Student: The target is a DUF3887 domain-containing protein from Epilithonimonas.

Target sequence: MKKLFWLMSLMLFWNCAPKYFLPLPKNNTSNERIDKARSFAEYYYNKCNTKDFSEIQGYVMDVNTKKFGFSPEEIEKYCSKKTERYGKITVGEFNKAITVARPTDFYDYFIFKAKLEKSDSLKYIVVGLFRDKDVIGGMRFTGTANPKLVRTKRKK

Starting minibinder: MEELIEQFEELIREFYGRFFLDGDDDDDDLERRLREMRRFQRRFQRLVRRFQRFLRQRDDDEDDEEEFREMMELIRFIQRLMFQI

Predicted starting complex, target first:
Amino acid sequence: MKKLFWLMSLMLFWNCAPKYFLPLPKNNTSNERIDKARSFAEYYYNKCNTKDFSEIQGYVMDVNTKKFGFSPEEIEKYCSKKTERYGKITVGEFNKAITVARPTDFYDYFIFKAKLEKSDSLKYIVVGLFRDKDVIGGMRFTGTANPKLVRTKRKK
Amino acid sequence: MEELIEQFEELIREFYGRFFLDGDDDDDDLERRLREMRRFQRRFQRLVRRFQRFLRQRDDDEDDEEEFREMMELIRFIQRLMFQI
Repeated sequence: MKKLFWLMSLMLFWNCAPKYFLPLPKNNTSNERIDKARSFAEYYYNKCNTKDFSEIQGYVMDVNTKKFGFSPEEIEKYCSKKTERYGKITVGEFNKAITVARPTDFYDYFIFKAKLEKSDSLKYIVVGLFRDKDVIGGMRFTGTANPKLVRTKRKK
Repeated sequence: MEELIEQFEELIREFYGRFFLDGDDDDDDLERRLREMRRFQRRFQRLVRRFQRFLRQRDDDEDDEEEFREMMELIRFIQRLMFQI
């Protein structure tokens, strides 16, 4: 019985994933949440800029996110590569907040422009927060304000 | 089960390197990134199918609950990562 439940859950997770994002409603886009996302991004890139590759402190992060993306080893690899290419990286203006168009994750993305010392290219910093706990779920650096592989649902 | 978890973790590390370390700072062709993403999706799908076969071949032994939980957490993590790309 539990085995059947897990098998069915696997099929639902893999085969039925939605492929679009929606604007995050205003009641979930509080200045407090924006500031938390900004604070984490500023904290992280300040560590990059000052070559501080020690463990993340002062933020509650998803266990797997921390394990695979934010260990001291991963911080050093990421920061060294990014600062070599872009120089000092700072967090710019808030651009927008979006969420996944499905009810299972409660996971929200806060998107900021990046300011780059050595580059004029347009880049963004995307911070993910779990809605129910405001736990940091990830961060990425990207050339677009939207995830490239997920369609935005058409609206007027 | 432990071997499957290790295979999932290794693939996650490769995905992270390709899309978070190397790929995000490039002005790469969106078409190329889509093809690479679909290739990773197929590799993850193969691992999910191996996990499903593993589950079918073992007796329904309630003692596997910790292993199930760990694997499900990894799969949710993978899906969340792929939505960010």

Every structure and binding effect here is predicted by computer rather than measured.

The first mutant is F20E with R80I. Binder F20 rests against target R140, while binder R80 forms a salt bridge with target D62 and lies on Y107 and F130. Do the mutations leave predicted binding unchanged?

Tutor: No, it goes down, so the starting design remains our template. E20 leaves R140 to pair with target K81. I80 keeps the aromatic contacts but has no charge for D62. Either loss could be responsible.

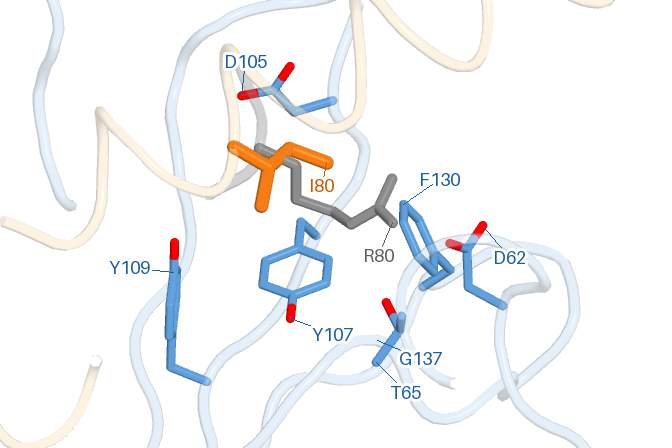
R80I near target D62, Y107 and F130, with the old side chain gray, the new one orange and target residues blue. Only one of the repeated predictions is pictured each time, with dashes for its possible hydrogen bonds; the text goes by what most predictions agree on, which may be fewer bonds.

Student: Evaluate F20D with R80Y, at those same positions: better, worse or equivalent?

Tutor: Predicted to be worse. D20 also turns to target K81. Y80 spreads over target Y107, Y109 and F130 and hydrogen-bonds to the backbone, but the D62 salt bridge is gone. Broader contact apparently fails to repay what the pair gives up.

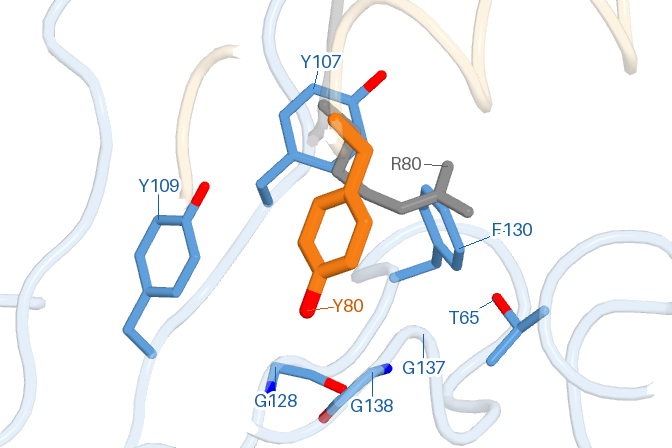
R80Y among target Y107, Y109, F130 and G138.

Student: Binder R58 hydrogen-bonds through its backbone to target K3, and binder I85 only grazes target R140, K148 and L149. Is R58G with I85V predicted to improve on the template?

Tutor: No, it is roughly equal, and the template stays. Glycine keeps the backbone bond, and V85 is just as peripheral. Neither original side chain seems to contribute much here.

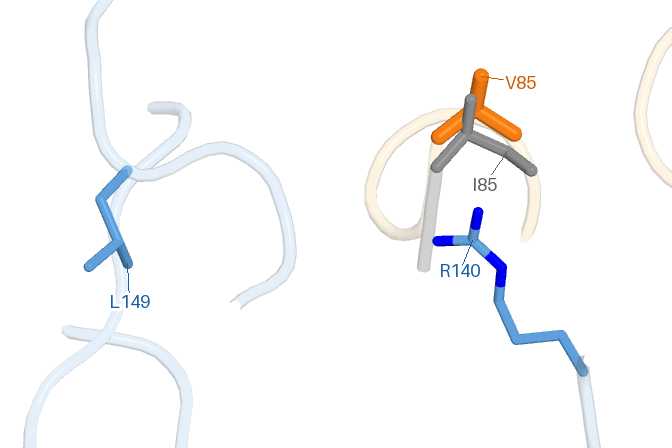
I85V beside target R140 and L149.

Student: Binder L55 touches target L7 and, like binder R58, makes a backbone hydrogen bond to target K3. Is L55A with R58E stronger or weaker than the template?

Tutor: Neither, it is predicted to be on par. A55 still reaches L7, while E58 only brushes K3. Both bonds to K3 disappear, suggesting that they matter little in this design.

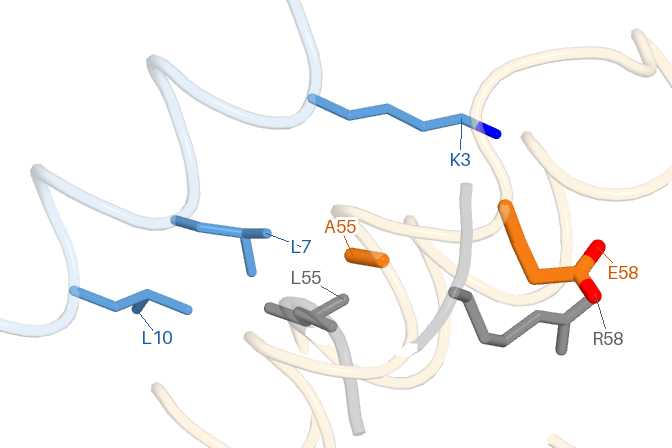
L55A and R58E near target K3, L7 and L10.

Student: Binder Y16 lies against target F68 and G69, and binder F77 against target N64, T65 and F68. Does Y16R with F77H do anything to binding?

Tutor: Yes, it is predicted to strengthen it, and this becomes the template. R16 keeps both contacts and adds a hydrogen bond to the backbone of target F68. H77 retains N64 and T65, polar neighbors that may suit histidine. Binder R80 also switches from target D62 to D105. The credit belongs to the pair.

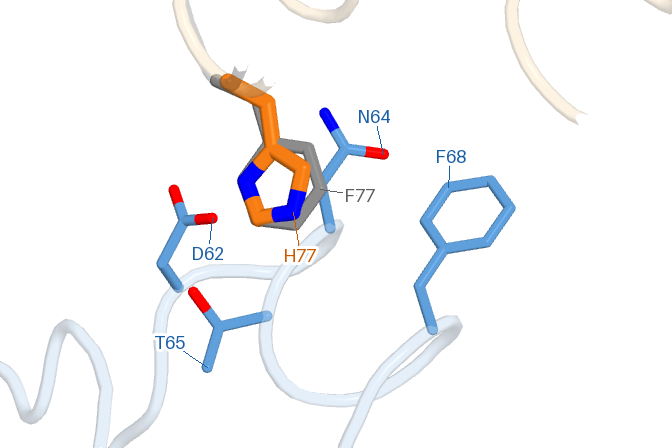
F77H beside target D62, N64, T65 and F68.

Student: Binder D24 pairs with target K82 and touches F141, while binder D27 has no lasting contact. After D24E and D27E, does the binder hold on more or less avidly?

Tutor: Apparently neither; predicted binding is unchanged, so we keep the template. E24 adds hydrogen bonds to target Y78 and F141, and E27 reaches target R140, T142 and G143. Such bonds may only replace ones with water.

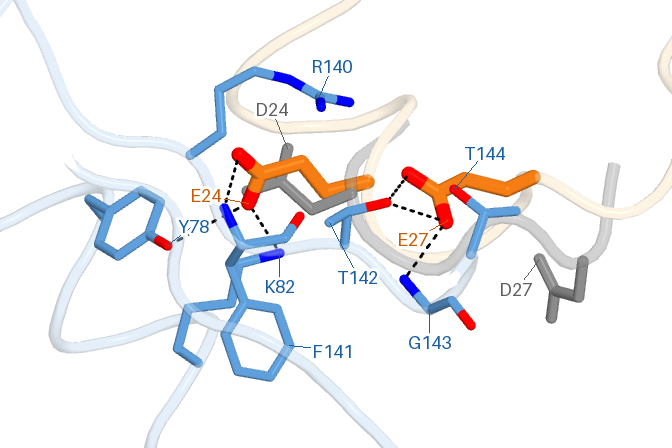
D24E and D27E near target Y78, K82, R140, F141 and T142.

Student: Binder E73 sits near the like-charged target D62. Binder R76 touches target F13 and pairs with D105. Does E73Q with R76M leave binding unchanged?

Tutor: No, predicted binding drops sharply, and no reliable bound arrangement emerges. Losing the D105 salt bridge might outweigh any relief of repulsion, but there are no trustworthy contacts to check that against.

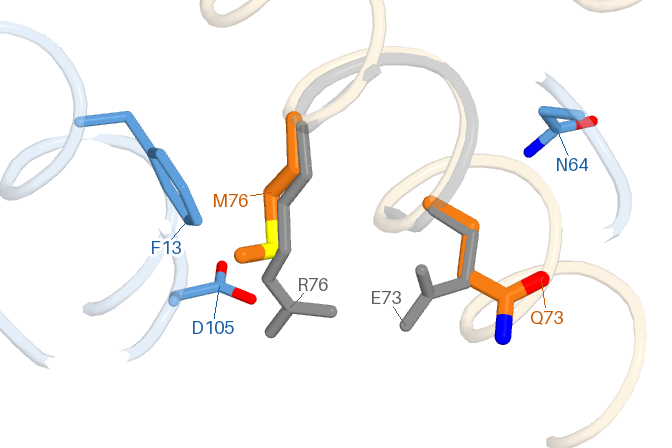
R76M and E73Q laid onto the template's pose, near target F13, N64 and D105.

Student: Binder L55 now touches target W6 and L7 and bonds to K3, while binder M72 touches target L10 and F13. How does L55I with M72I rate?

Tutor: Equivalent in the predictions, so it isn't kept. I55 lies against target K3, W6 and L7, and I72 against W6, L10 and F13. This greasy helix seems to accept one hydrophobic side chain for another.

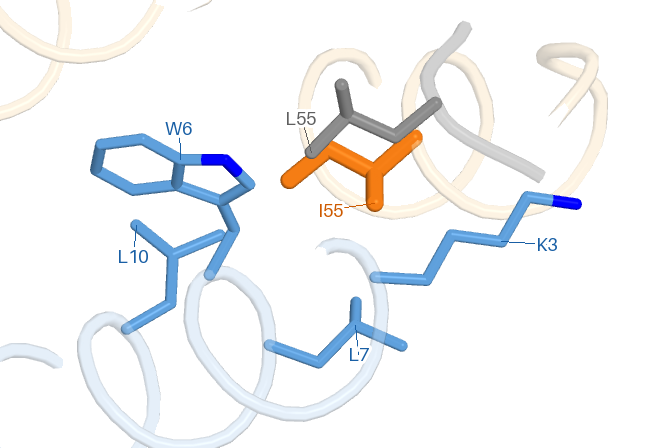
L55I against target K3, W6, L7 and L10.

Student: Next, L55W replaces that same leucine, and D59Q changes a binder residue that skims target K3. Is an improvement predicted?

Tutor: No, it is about level, and the template stands. W55 touches only target L7, and Q59 remains marginal. The larger ring finds no extra surface, which may explain why it gains nothing.

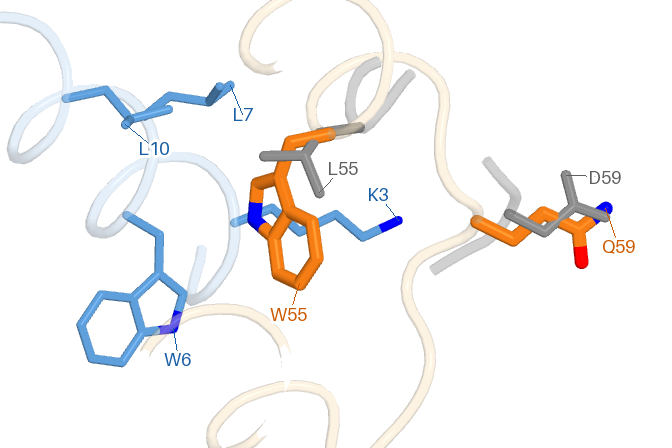
L55W and D59Q near target K3, W6, L7 and L10.

Student: Binder I85 now rests on target R140 and shares a backbone hydrogen bond with K148. Is I85V with L55A, which trims the leucine on target W6 and L7, stronger or weaker?

Tutor: Weaker, by prediction. A55 loses steady contact, and V85 only grazes its neighbors. Each mutation was tolerated in an earlier pair, but both positions touch more in this template, so trimming them may cost more.

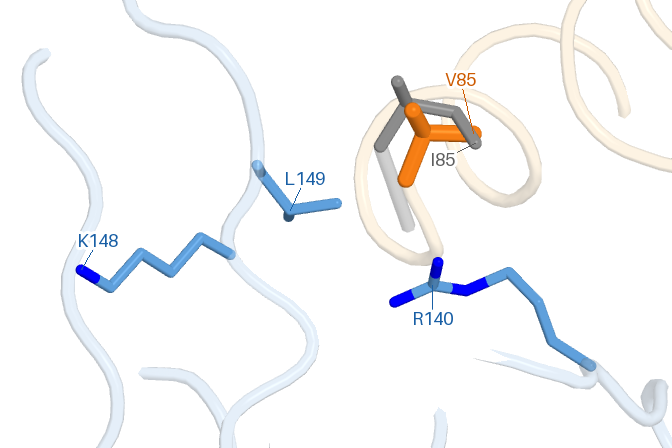
I85V near target R140, K148 and L149.

Student: Binder D22 forms a salt bridge with target K81, and binder F83 touches target K19 and F106. Does D22N with F83W affect binding at all?

Tutor: Yes, it is predicted to weaken it greatly, leaving no dependable model of the complex. Asparagine gives up the charge facing K81, and tryptophan may be too bulky, but both explanations are guesses.

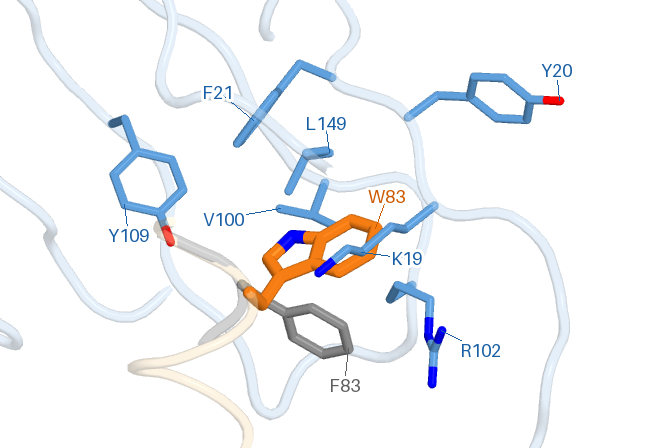
F83W laid onto the template's pose, near target K19, F21, R102 and Y109.

Student: Binder L30 makes no regular target contact, and binder Q84 lies on target Y107 and Y109. After L30P and Q84M, is binding more or less avid?

Tutor: More avid, the predictions suggest, and this is the new template. M84 settles against target Y109, V126, G138, M139 and R140, a partly hydrophobic strand surface that plausibly favors methionine over an amide. P30 stays off the target, though it could act through the binder's shape.

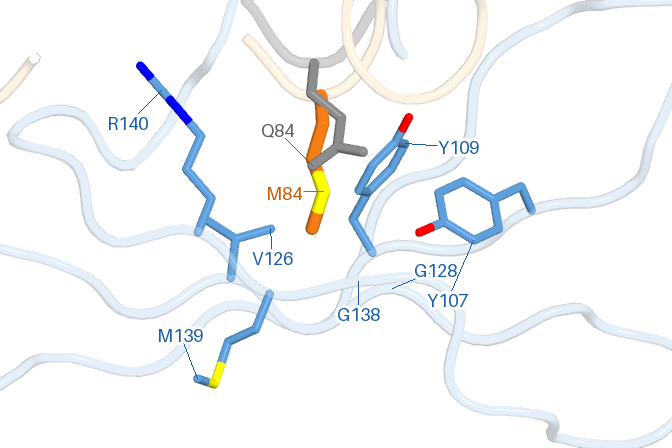
Q84M among target Y109, V126, G138, M139 and R140.

Student: Binder R69 has no persistent contact, while binder F83 now touches target C16, A17, P18 and R102. Does R69E with F83D leave binding unchanged?

Tutor: No, predicted binding goes up, and we carry both forward. The binder shifts position. D83 forms a salt bridge with target R102, hydrogen-bonds to Y109 and R140, and touches F21. Those polar partners may suit an acid better than a ring. E69 still touches nothing, but its share isn't isolated.

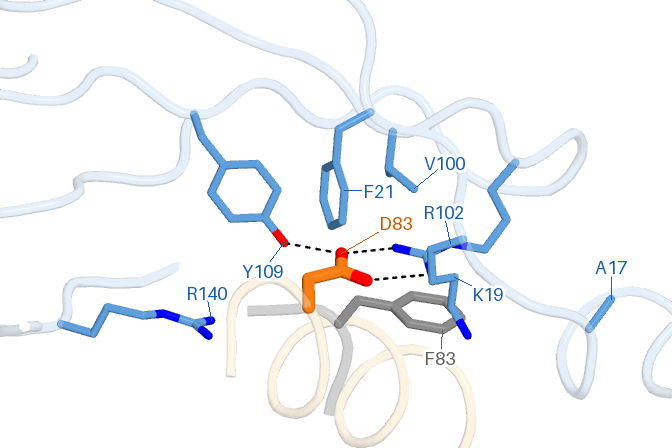
F83D near target F21, R102, Y109 and R140.

Student: Binder F20 lies on target R140 and bonds through its backbone to K82. Binder D25 pairs with target R85. Is F20Y with D25E better, worse or equivalent?

Tutor: Computed to be equivalent, so the template holds. Y20 and E25 preserve all those contacts, probably because the ring and the negative charge both survive.

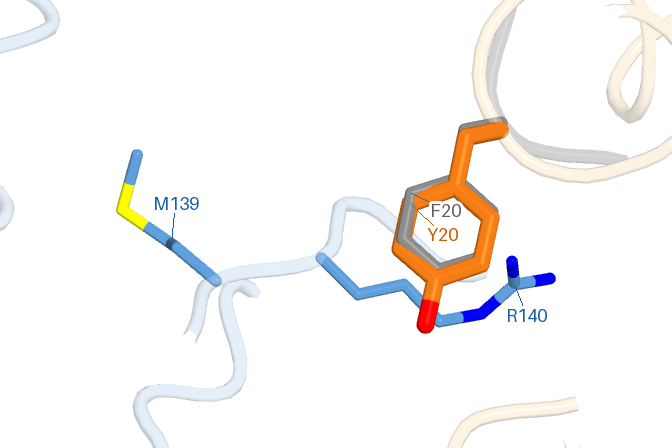
F20Y beside target M139 and R140.

Student: Binder E65 touches target F5, and binder M72 now touches target L12. Is E65D with M72D predicted to be an improvement?

Tutor: No, a large step backward. The binder moves, D65 merely brushes target K2, and D72 has no stable contact. Since isoleucine was tolerated at 72, a charge facing the hydrophobic helix is a likely culprit, though E65D may contribute.

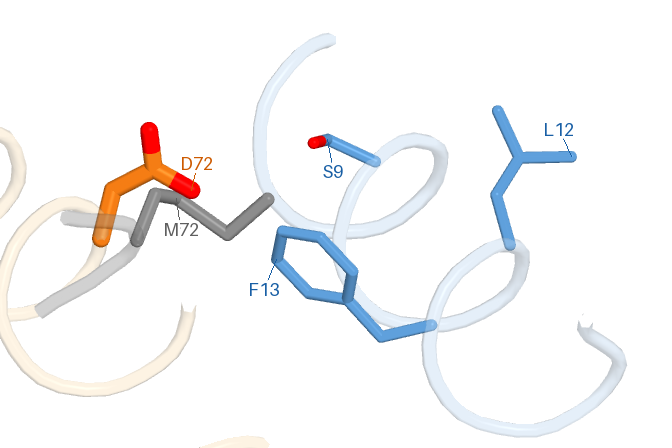
M72D near target S9, L12 and F13.

Student: Binder L55 now lies on target F5 and W6. Binder R80 pairs with target D105, touches Y107 and F130, and makes backbone hydrogen bonds to Y109 and R140. Is L55E with R80P stronger or weaker?

Tutor: Far weaker in the predictions. The binder shifts, E55 touches target L7, and P80 keeps only Y107 and F130. Proline removes a charge and may distort the binder's helix, while glutamate is a poor match for a greasy surface.

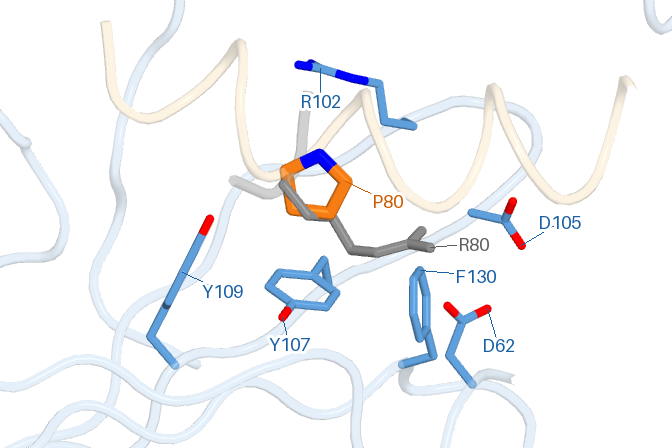
R80P near target D105, Y107, Y109 and F130.

Student: Binder D60 touches target K2 and hydrogen-bonds to the backbone of K3. Does D60N with R80Y, replacing that same arginine, do anything to binding?

Tutor: Yes, it is predicted to weaken it. The pose changes and N60 disengages. Y80 touches target Y107 and bonds to G137 and G138, but loses D105. Every replacement of R80 so far has fared worse, which points to the arginine, although each came with another mutation.

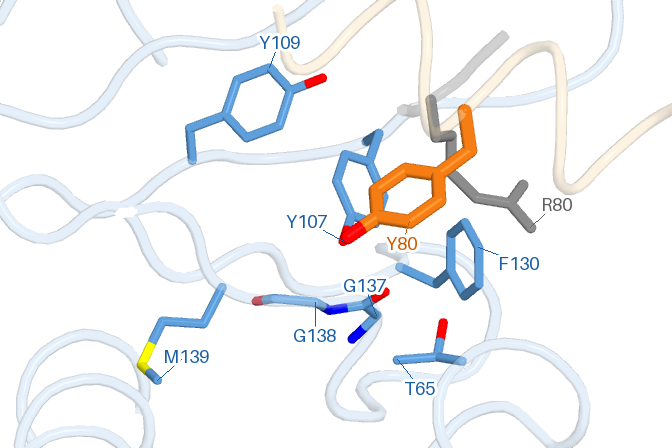
R80Y near target Y107, F130, G137 and G138.

Student: Binder L21 rests on target K81 and makes a backbone bond to K82, while binder L74 skirts target N64 and F68. After L21D and L74I, is binding more or less avid?

Tutor: Less avid, the modelling suggests. D21 pairs with target K77 but sits near the like-charged E74, and I74 stays marginal. Binder F20 and D24 also lose their bonds to target K82, so the new salt bridge may disturb its neighbors.

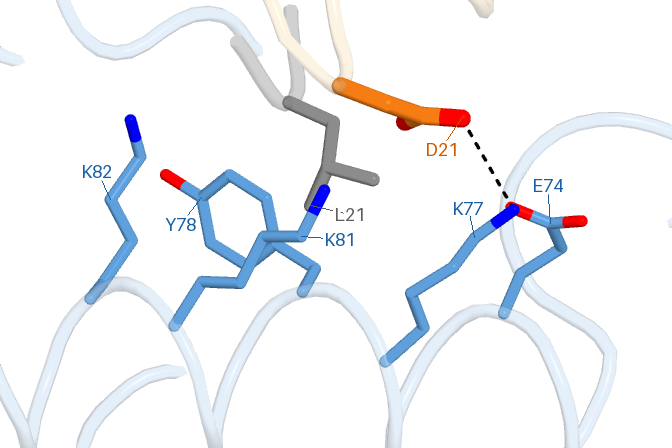
L21D near target E74, K77, K81 and K82.

Student: Which design comes out best overall?

Tutor: The template carrying Y16R, L30P, R69E, F77H, F83D and Q84M. It is predicted to bind far better than the start, with a confidently modelled interface.

Final sequence: MEELIEQFEELIREFRGRFFLDGDDDDDDPERRLREMRRFQRRFQRLVRRFQRFLRQRDDDEDDEEEFEEMMELIRHIQRLMDMI

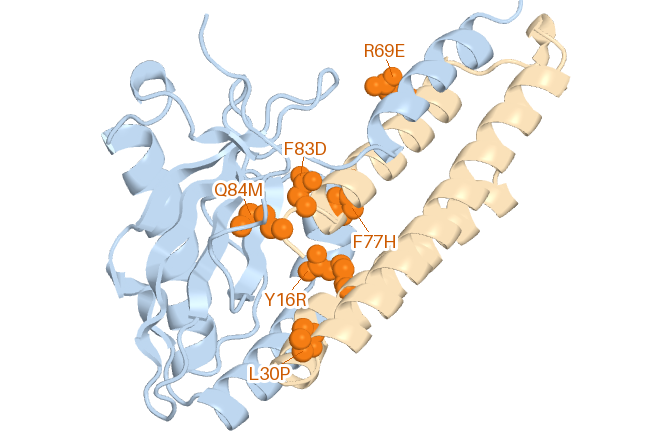
The final complex, with the target pale blue, the binder pale orange and side chains that differ from the start as orange spheres.

Student: What does this target want from a binder?

Tutor: On the target's strands, the predictions favor binder R80 against D105, Y107 and F130, an acid at 83 facing R102 and Y109, and methionine at 84 against F21, I98, I111 and V126.

Around target F68, they favor arginine at binder 16, with histidine at 77 beside target N64 and T65. Near target K81, K82, R85 and R140, they favor a ring at binder 20, leucine at 21, and acids at 22, 24, 25 and 27. The target's N-terminal helix suits hydrophobic residues at binder 55 and 72, with some freedom of shape.

They disfavor acids at binder 20, 21, 55 and 72, replacing R80, and the pairs E73Q with R76M and D22N with F83W. Since all mutations came in pairs, each single-position preference remains an inference.